The target is a cystatin domain-containing protein from peanut, Arachis hypogaea.

Target sequence: MATPSTEIIGGWNVIKDLSSPTVTEVAIFAIEKGSTDLKLERVLHGQSQVVSGFQYLLVLSATTGNESNKYLAIVLQPANKESELIFFAPYLI

Starting binder: DKEIKKELAKVLKKKLKKTKNKTIKKAFKPAIAALEDKEKEKKAKKILKKQAKKENDKKVKRYIILLIIILENENPLILHAFLRYLASQ

Predicted starting complex, target first:
Amino acid sequence: MATPSTEIIGGWNVIKDLSSPTVTEVAIFAIEKGSTDLKLERVLHGQSQVVSGFQYLLVLSATTGNESNKYLAIVLQPANKESELIFFAPYLI
Amino acid sequence: DKEIKKELAKVLKKKLKKTKNKTIKKAFKPAIAALEDKEKEKKAKKILKKQAKKENDKKVKRYIILLIIILENENPLILHAFLRYLASQ
Repeated sequence: MATPSTEIIGGWNVIKDLSSPTVTEVAIFAIEKGSTDLKLERVLHGQSQVVSGFQYLLVLSATTGNESNKYLAIVLQPANKESELIFFAPYLI
Repeated sequence: DKEIKKELAKVLKKKLKKTKNKTIKKAFKPAIAALEDKEKEKKAKKILKKQAKKENDKKVKRYIILLIIILENENPLILHAFLRYLASQ
């Protein structure tokens, strides 16, 4: 009898479709709340977790003028409530 | 991963000595314990989630939530980014 396996890492699920409308909307929200002059370029990595709604952890590339930099964002998206940016900082790796 | 979490624990220990906010001090202790010993992670998360639920100060609440996320994450690049952020604050 095969044992089912779960590929959940630390309670967070790695997002497979980084270009989905849902992920893109969350990324744009994070950029708009976390900065004044950044434009989203691409989502580079993402994780989500179910917590009376969703939490997202995203690594983003975003531009200001001709410069592209990476940012780490954490967004809480409660069920039936406004989303909240809880962390936004340069991703300096 | 395990080594980065130990470095995160060292940074939090330094912050614990300097932090005057009692709620944040209470949050640091279980977070540090869990970063040093993964077997303590489940208990630490339970304590931190309860503290976050009760907390009315949005900045303090977000900090506690950040600690929970750091305990849960196992991606070494993400953990290193958290380490650099916390060390710079």

All structures and binding effects described here are computed, not measured.

The first mutant is H80T, in the binder's fifth helix, where the histidine rests against the target's terminal I93. The mutation is expected to improve binding, and the mutant replaces the starting design as the reference. Threonine keeps the contact, while binder R84 shifts its packing from target L92 to I93. A smaller side chain may let the target's tail settle more comfortably.

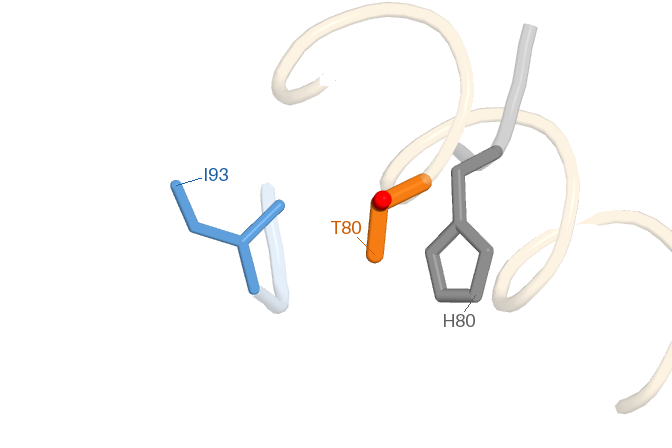
H80T beside target I93, with the old side chain gray, the new one orange and target residues blue. Throughout, dashed lines are the polar contacts of just the one model drawn; the text counts only contacts that most of the models share.

K53E/K58R changes a third-helix lysine with no steady target contact and a fourth-helix lysine that only grazes target E84. The predicted outcome is no change in affinity, so the reference stays. E53 remains off the interface, and R58 forms a salt bridge with target E84. Binder R62 already pairs with that glutamate, so another partner here may add little.

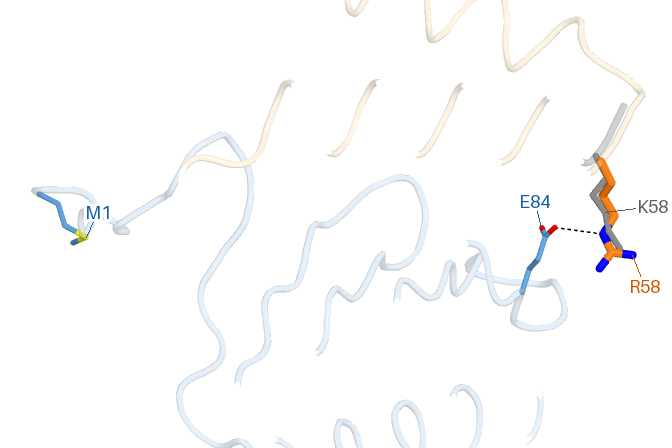
K58R with target M1 and E84.

R62K/Y85W alters both contact helices. R62 lies against target E84 and I86 and forms a salt bridge with the former, while Y85 covers target F87 and A89. The binder is predicted to engage the target as before, and neither mutation is kept. K62 preserves the arginine's contacts and adds a hydrogen bond to the backbone of target L85, and W85 covers the same patch as tyrosine. Each replacement appears to do much the same job.

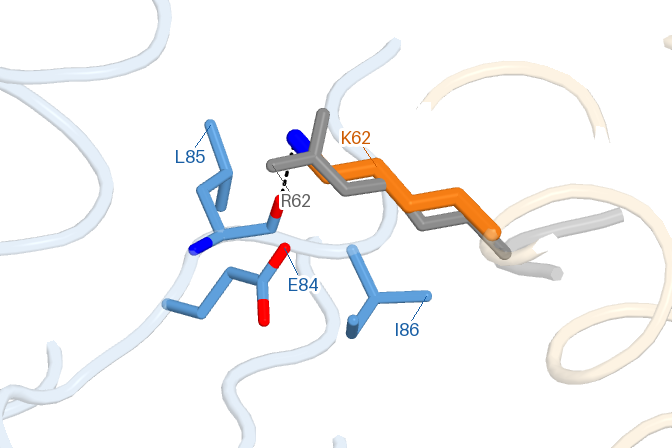
R62K with target E84, L85 and I86.

In K58E/E72M/I78A, K58 is the lysine near target E84, E72 hydrogen-bonds to target W12 and Q49 from the fourth helix, and I78 packs against target L57 and Y91 from the fifth. The combination is expected to weaken binding greatly and is dropped. No reliable complex emerges. Charge repulsion, lost hydrogen bonds and a hydrophobic cavity are all plausible causes, but they cannot be separated.

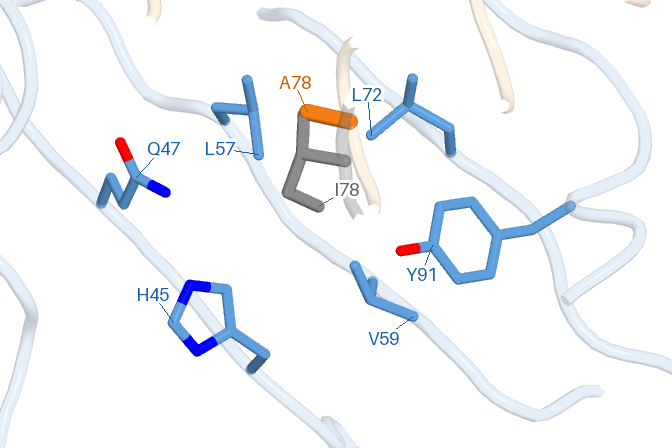
I78A with target H45, Q47, L57, V59, L72 and Y91.

E72Y/R84D replaces the same glutamate along with R84, which touches target I93 and hydrogen-bonds to the backbone of L92 and I93. The prediction is a large loss of affinity, and the reference holds. Again the binder has no dependable placement. Tyrosine may be a poor fit for the polar site at 72, and aspartate cannot donate hydrogen bonds as arginine does. Either could be responsible.

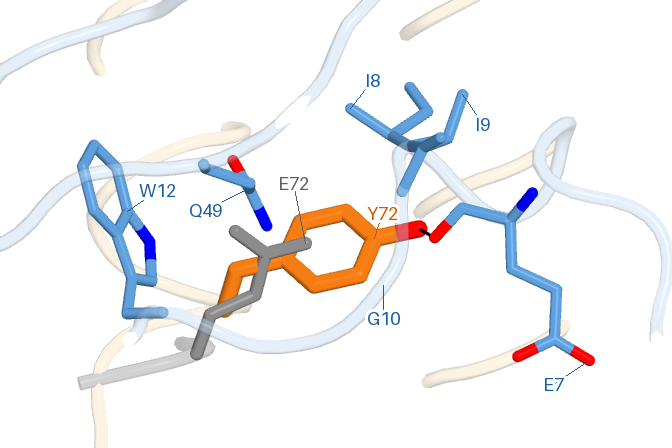
E72Y with target E7, I8, I9, G10, W12 and Q49.

R62K/I65R revisits the partner of target E84 and also changes I65, a helical turn away, which packs against target I86. In the model, the binder now binds the target much more readily, and this mutant becomes the reference. K62 again reaches the backbone of target L85. R65 keeps the I86 contact and adds a salt bridge to target E84. A long basic side chain probably suits this spot because its stem can cover a hydrophobic residue while its tip meets an acid.

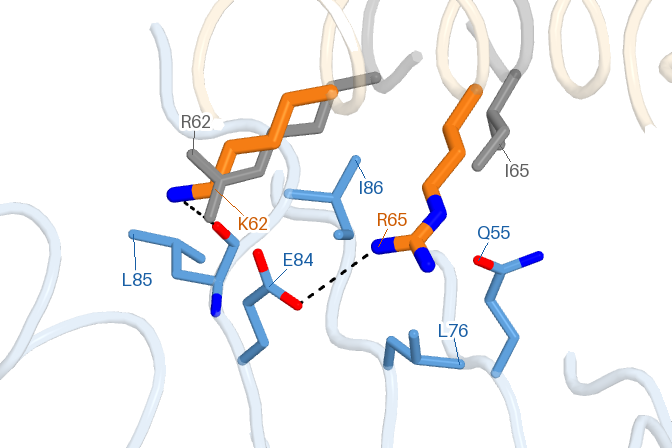
R62K/I65R with target Q55, L76, E84, L85 and I86.

L77D puts a charge on a fifth-helix position that touches target I93. It is expected to leave binding as is and is not adopted. Aspartate still touches I93, while binder R84 moves its backbone hydrogen bond from target I93 to L92. The leucine's hydrophobicity seems to contribute little there.

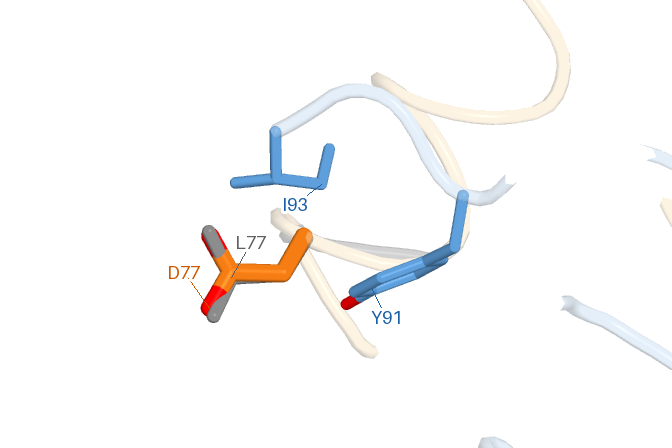
L77D with target Y91 and I93.

F82L/Y85W changes the fifth helix's aromatic pair. F82 sits among target L57, L72, I74 and F87, and Y85 lies over F87 and A89. Predicted affinity is about the same, so the reference stands. L82 retains target L72 and F87 but no longer reaches L57 or I74, and W85 keeps the tyrosine's contacts. This patch apparently tolerates some variation in hydrophobic shape, though one mutation could be offsetting the other.

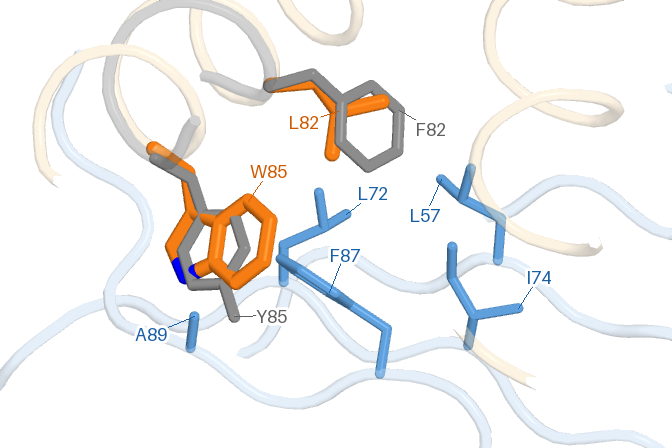
F82L/Y85W with target L57, L72, I74, F87 and A89.

R84K shortens the residue that packs against target I93 and hydrogen-bonds to its backbone. The modelled binder holds the target about as well as before, and arginine stays. Lysine bonds to the backbone of target L92 instead, with some reshuffling of nearby packing. Either basic donor seems able to serve the target's tail.

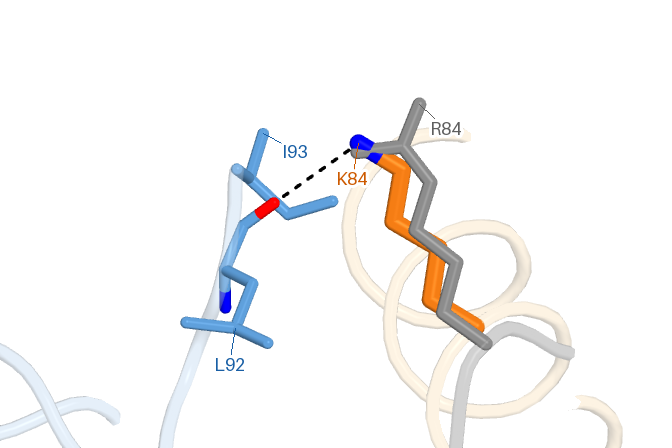
R84K with target L92 and I93.

N75R/L77Y/I78F enlarges residues around the start of the fifth helix. N75, in the preceding loop, only brushes target H45 and Q47, L77 touches I93, and I78 packs against H45, L57 and Y91. The set is expected to weaken binding sharply and is discarded. R75 makes only glancing contacts. Y77 hydrogen-bonds to target H45 and Q47 and takes over the isoleucine's site, while F78 moves toward target L72 and I74, and binder F82 loses target L57. The added bulk probably displaces the helix, and the new contacts do not appear to make up for it.

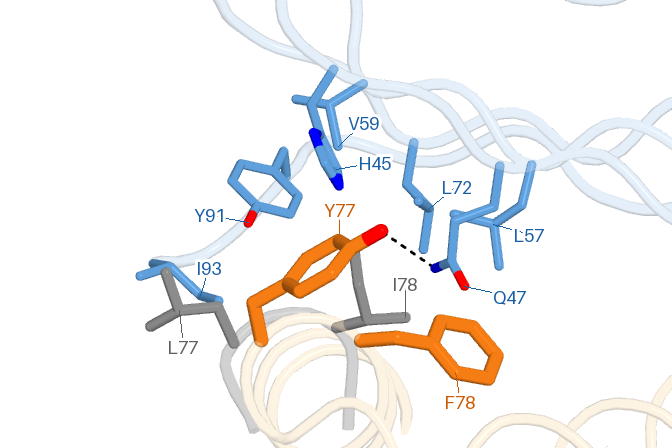
L77Y/I78F with target H45, Q47, L57, V59, L72, Y91 and I93.

I78L changes only the branching of the side chain against target H45, L57 and Y91. The predicted outcome is a large loss of affinity, so isoleucine remains. Leucine keeps L57 and Y91 but loses H45, and binder F82 again comes away from target L57. Since size and hydrophobicity are conserved, the site likely depends on isoleucine's particular shape.

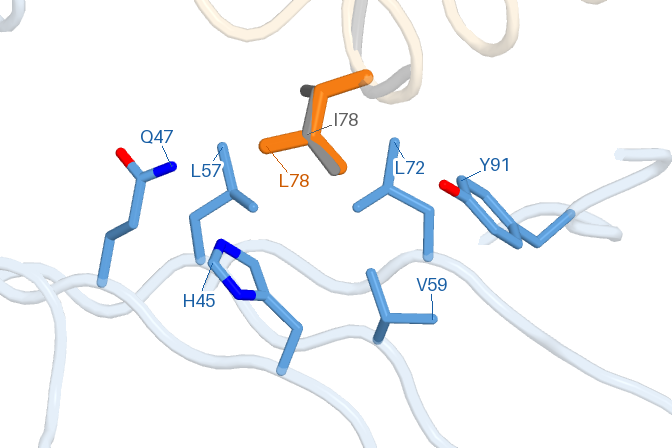
I78L with target H45, Q47, L57, V59, L72 and Y91.

D1W changes the binder's first residue, which has no steady contact with the target. The binder is now predicted to bind far less readily, and the mutation is left behind. No trustworthy bound structure results, and the interface contacts do not explain why.

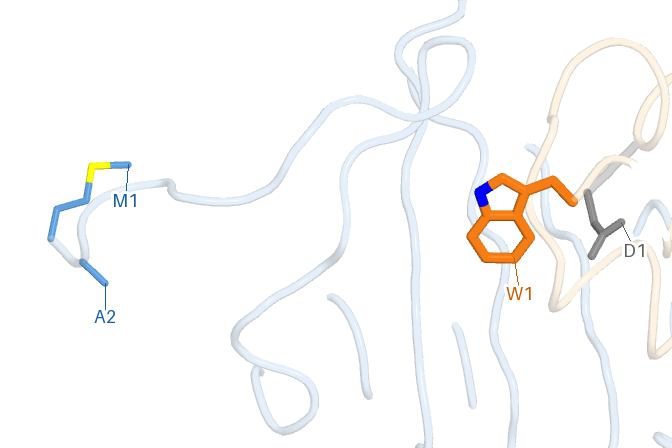
D1W with target M1 and A2.

K62R restores arginine where lysine contacts target E84, I86 and the L85 backbone. It is expected to leave binding unchanged, and the reference keeps K62. Arginine retains the packing and salt bridge but loses the backbone hydrogen bond, which therefore seems dispensable. Because this mutant still carries R65, it points to I65R as the source of the large predicted gain from R62K/I65R.

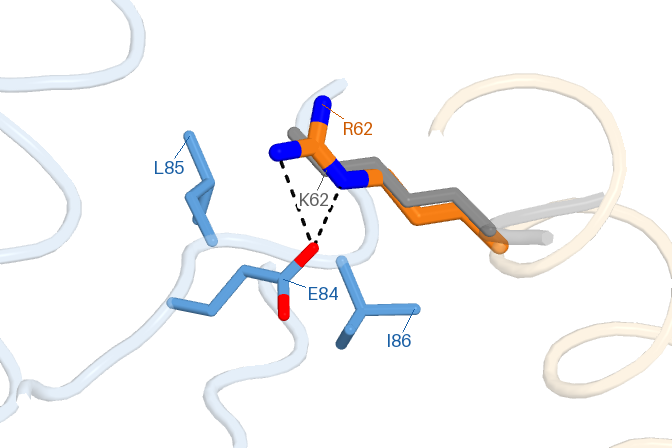
K62R with target E84, L85 and I86.

D1F/E74L pairs another aromatic at the binder's first position with a change in the loop between the contact helices, where E74 touches target I9. Predicted affinity falls steeply, and both mutations are dropped. The complex cannot be placed with confidence. D1W had a similar effect alone, so E74L cannot be judged from this mutant.

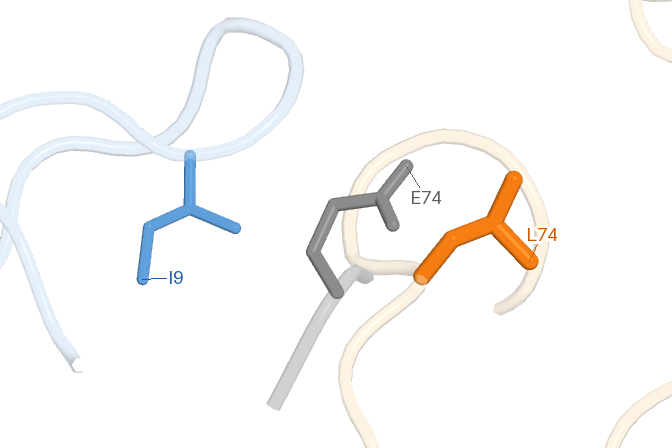
E74L near target I9, with the mutant laid onto the earlier design's pose.

E72M/I78T replaces the glutamate bonded to target W12 and Q49 and the isoleucine against target H45, L57 and Y91. The computed result is a binder that binds much less readily, leaving the reference in place. There is no reliable pose to inspect. Methionine cannot reproduce the glutamate's hydrogen bonds, and threonine is branched like isoleucine but smaller and polar. As position 78 is sensitive by itself, the cost of E72M remains uncertain.

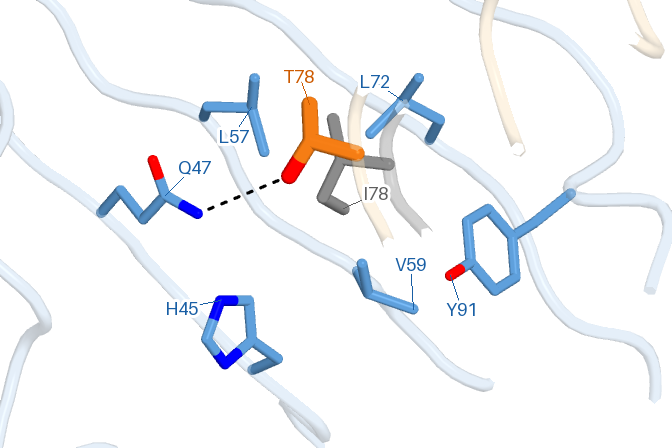
I78T with target H45, Q47, L57, V59, L72 and Y91.

I69V/N73M/A81S spans the fourth helix, the loop and the fifth helix. I69 packs against target W12, Q55 and I74, N73 hydrogen-bonds to target Q47, and A81 touches target Y91. Together they are expected to improve binding, and the mutant becomes the reference. V69 keeps W12 and I74, M73 trades the hydrogen bond for packing against W12 and Q47, and S81 adds packing on L92 and a hydrogen bond to its backbone. Binder I78 loses target Y91. Better cover of the tryptophan and a firmer hold on the tail may both help, but no single mutation can be credited.

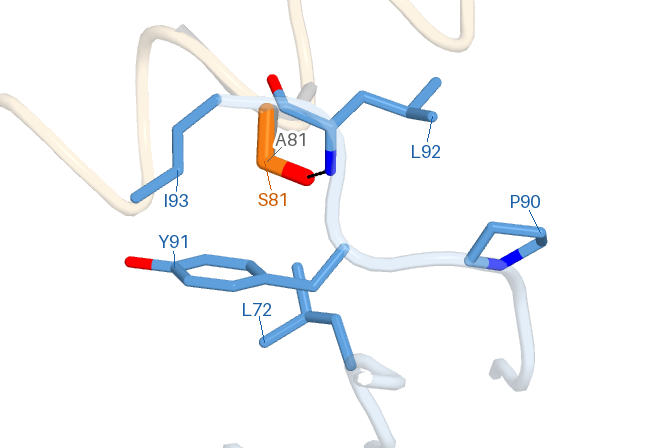
A81S with target L72, P90, Y91, L92 and I93.

K62R/L66Y/R84V changes the lysine at target E84, L85 and I86, the fourth-helix leucine against target F87, and the arginine holding target L92 and I93. The prediction is a large loss of affinity, and the reference is retained. R62 has no steady contact, Y66 still meets F87, and V84 touches L92 without a hydrogen bond. Binder S81 loses target L92, and F82 loses target L57. K62R was tolerated earlier, so crowding by tyrosine or a loosened tail is the likelier cause.

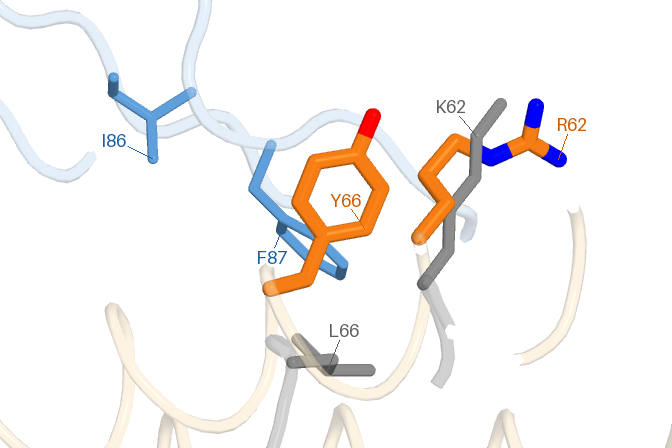
K62R/L66Y with target I86 and F87, with the old binder laid onto the new pose.

R65K exchanges basic residues at a position that, in the current reference, packs against target I86 without a steady salt bridge. The binder is predicted to bind as before, so R65 stays. Lysine keeps I86 and pairs with target E84. This suggests that a long basic side chain matters more than any one fixed ion pair.

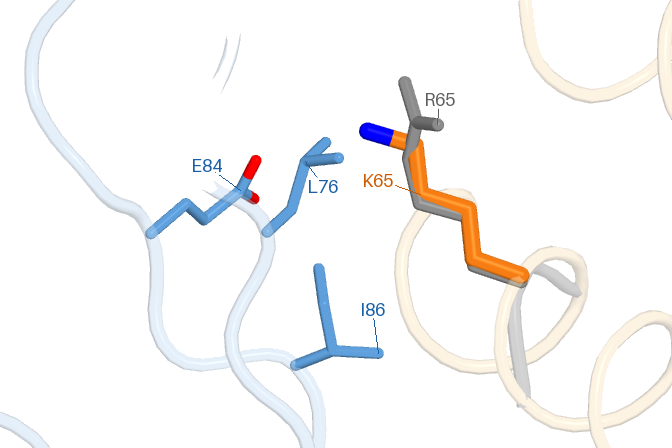
R65K with target L76, E84 and I86.

The best design carries R62K/I65R/I69V/N73M/H80T/A81S. It has a confidently modelled interface and is predicted to bind far better than the starting binder.

Final binder: DKEIKKELAKVLKKKLKKTKNKTIKKAFKPAIAALEDKEKEKKAKKILKKQAKKENDKKVKKYIRLLIVILEMENPLILTSFLRYLASQ

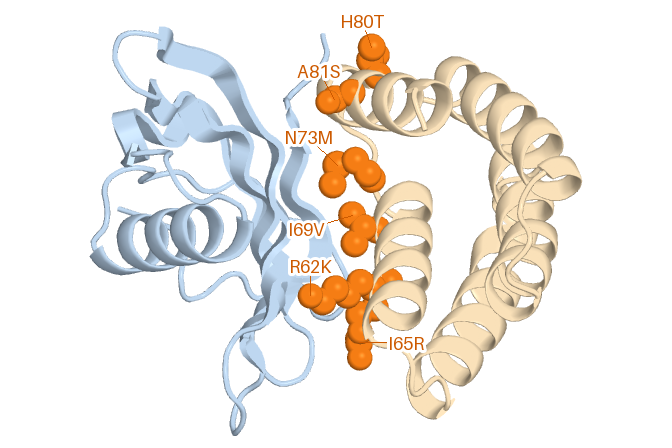
The final complex, with the target pale blue, the binder pale orange and the side chains that differ from the start as orange spheres.

The predictions favor a binder that lays closely fitted hydrophobic side chains across the target's strands. Binder I78 against target L57 is the most exacting, since even leucine is costly. F82, Y85 and L66 cover the patch formed by target L57, L72, I74, F87 and A89, with some latitude at 82 and 85. Beside target E84 and I86, the models favor arginine or lysine at binder position 65 and accept either at 62.

Around target W12, Q47 and Q49, the favored arrangement combines packing from binder V69 and M73 with hydrogen bonds from E72, although none of these was tested alone. The target's L92 and I93 tail is best served by backbone hydrogen-bond donors, such as binder S81 and a basic residue at 84, with threonine preferred to histidine at 80. The predictions argue against reshaping I78 and against an aromatic at the binder's first position. More tentatively, they disfavor replacing E72, removing the donor at 84, or adding bulk at 66 and around 77.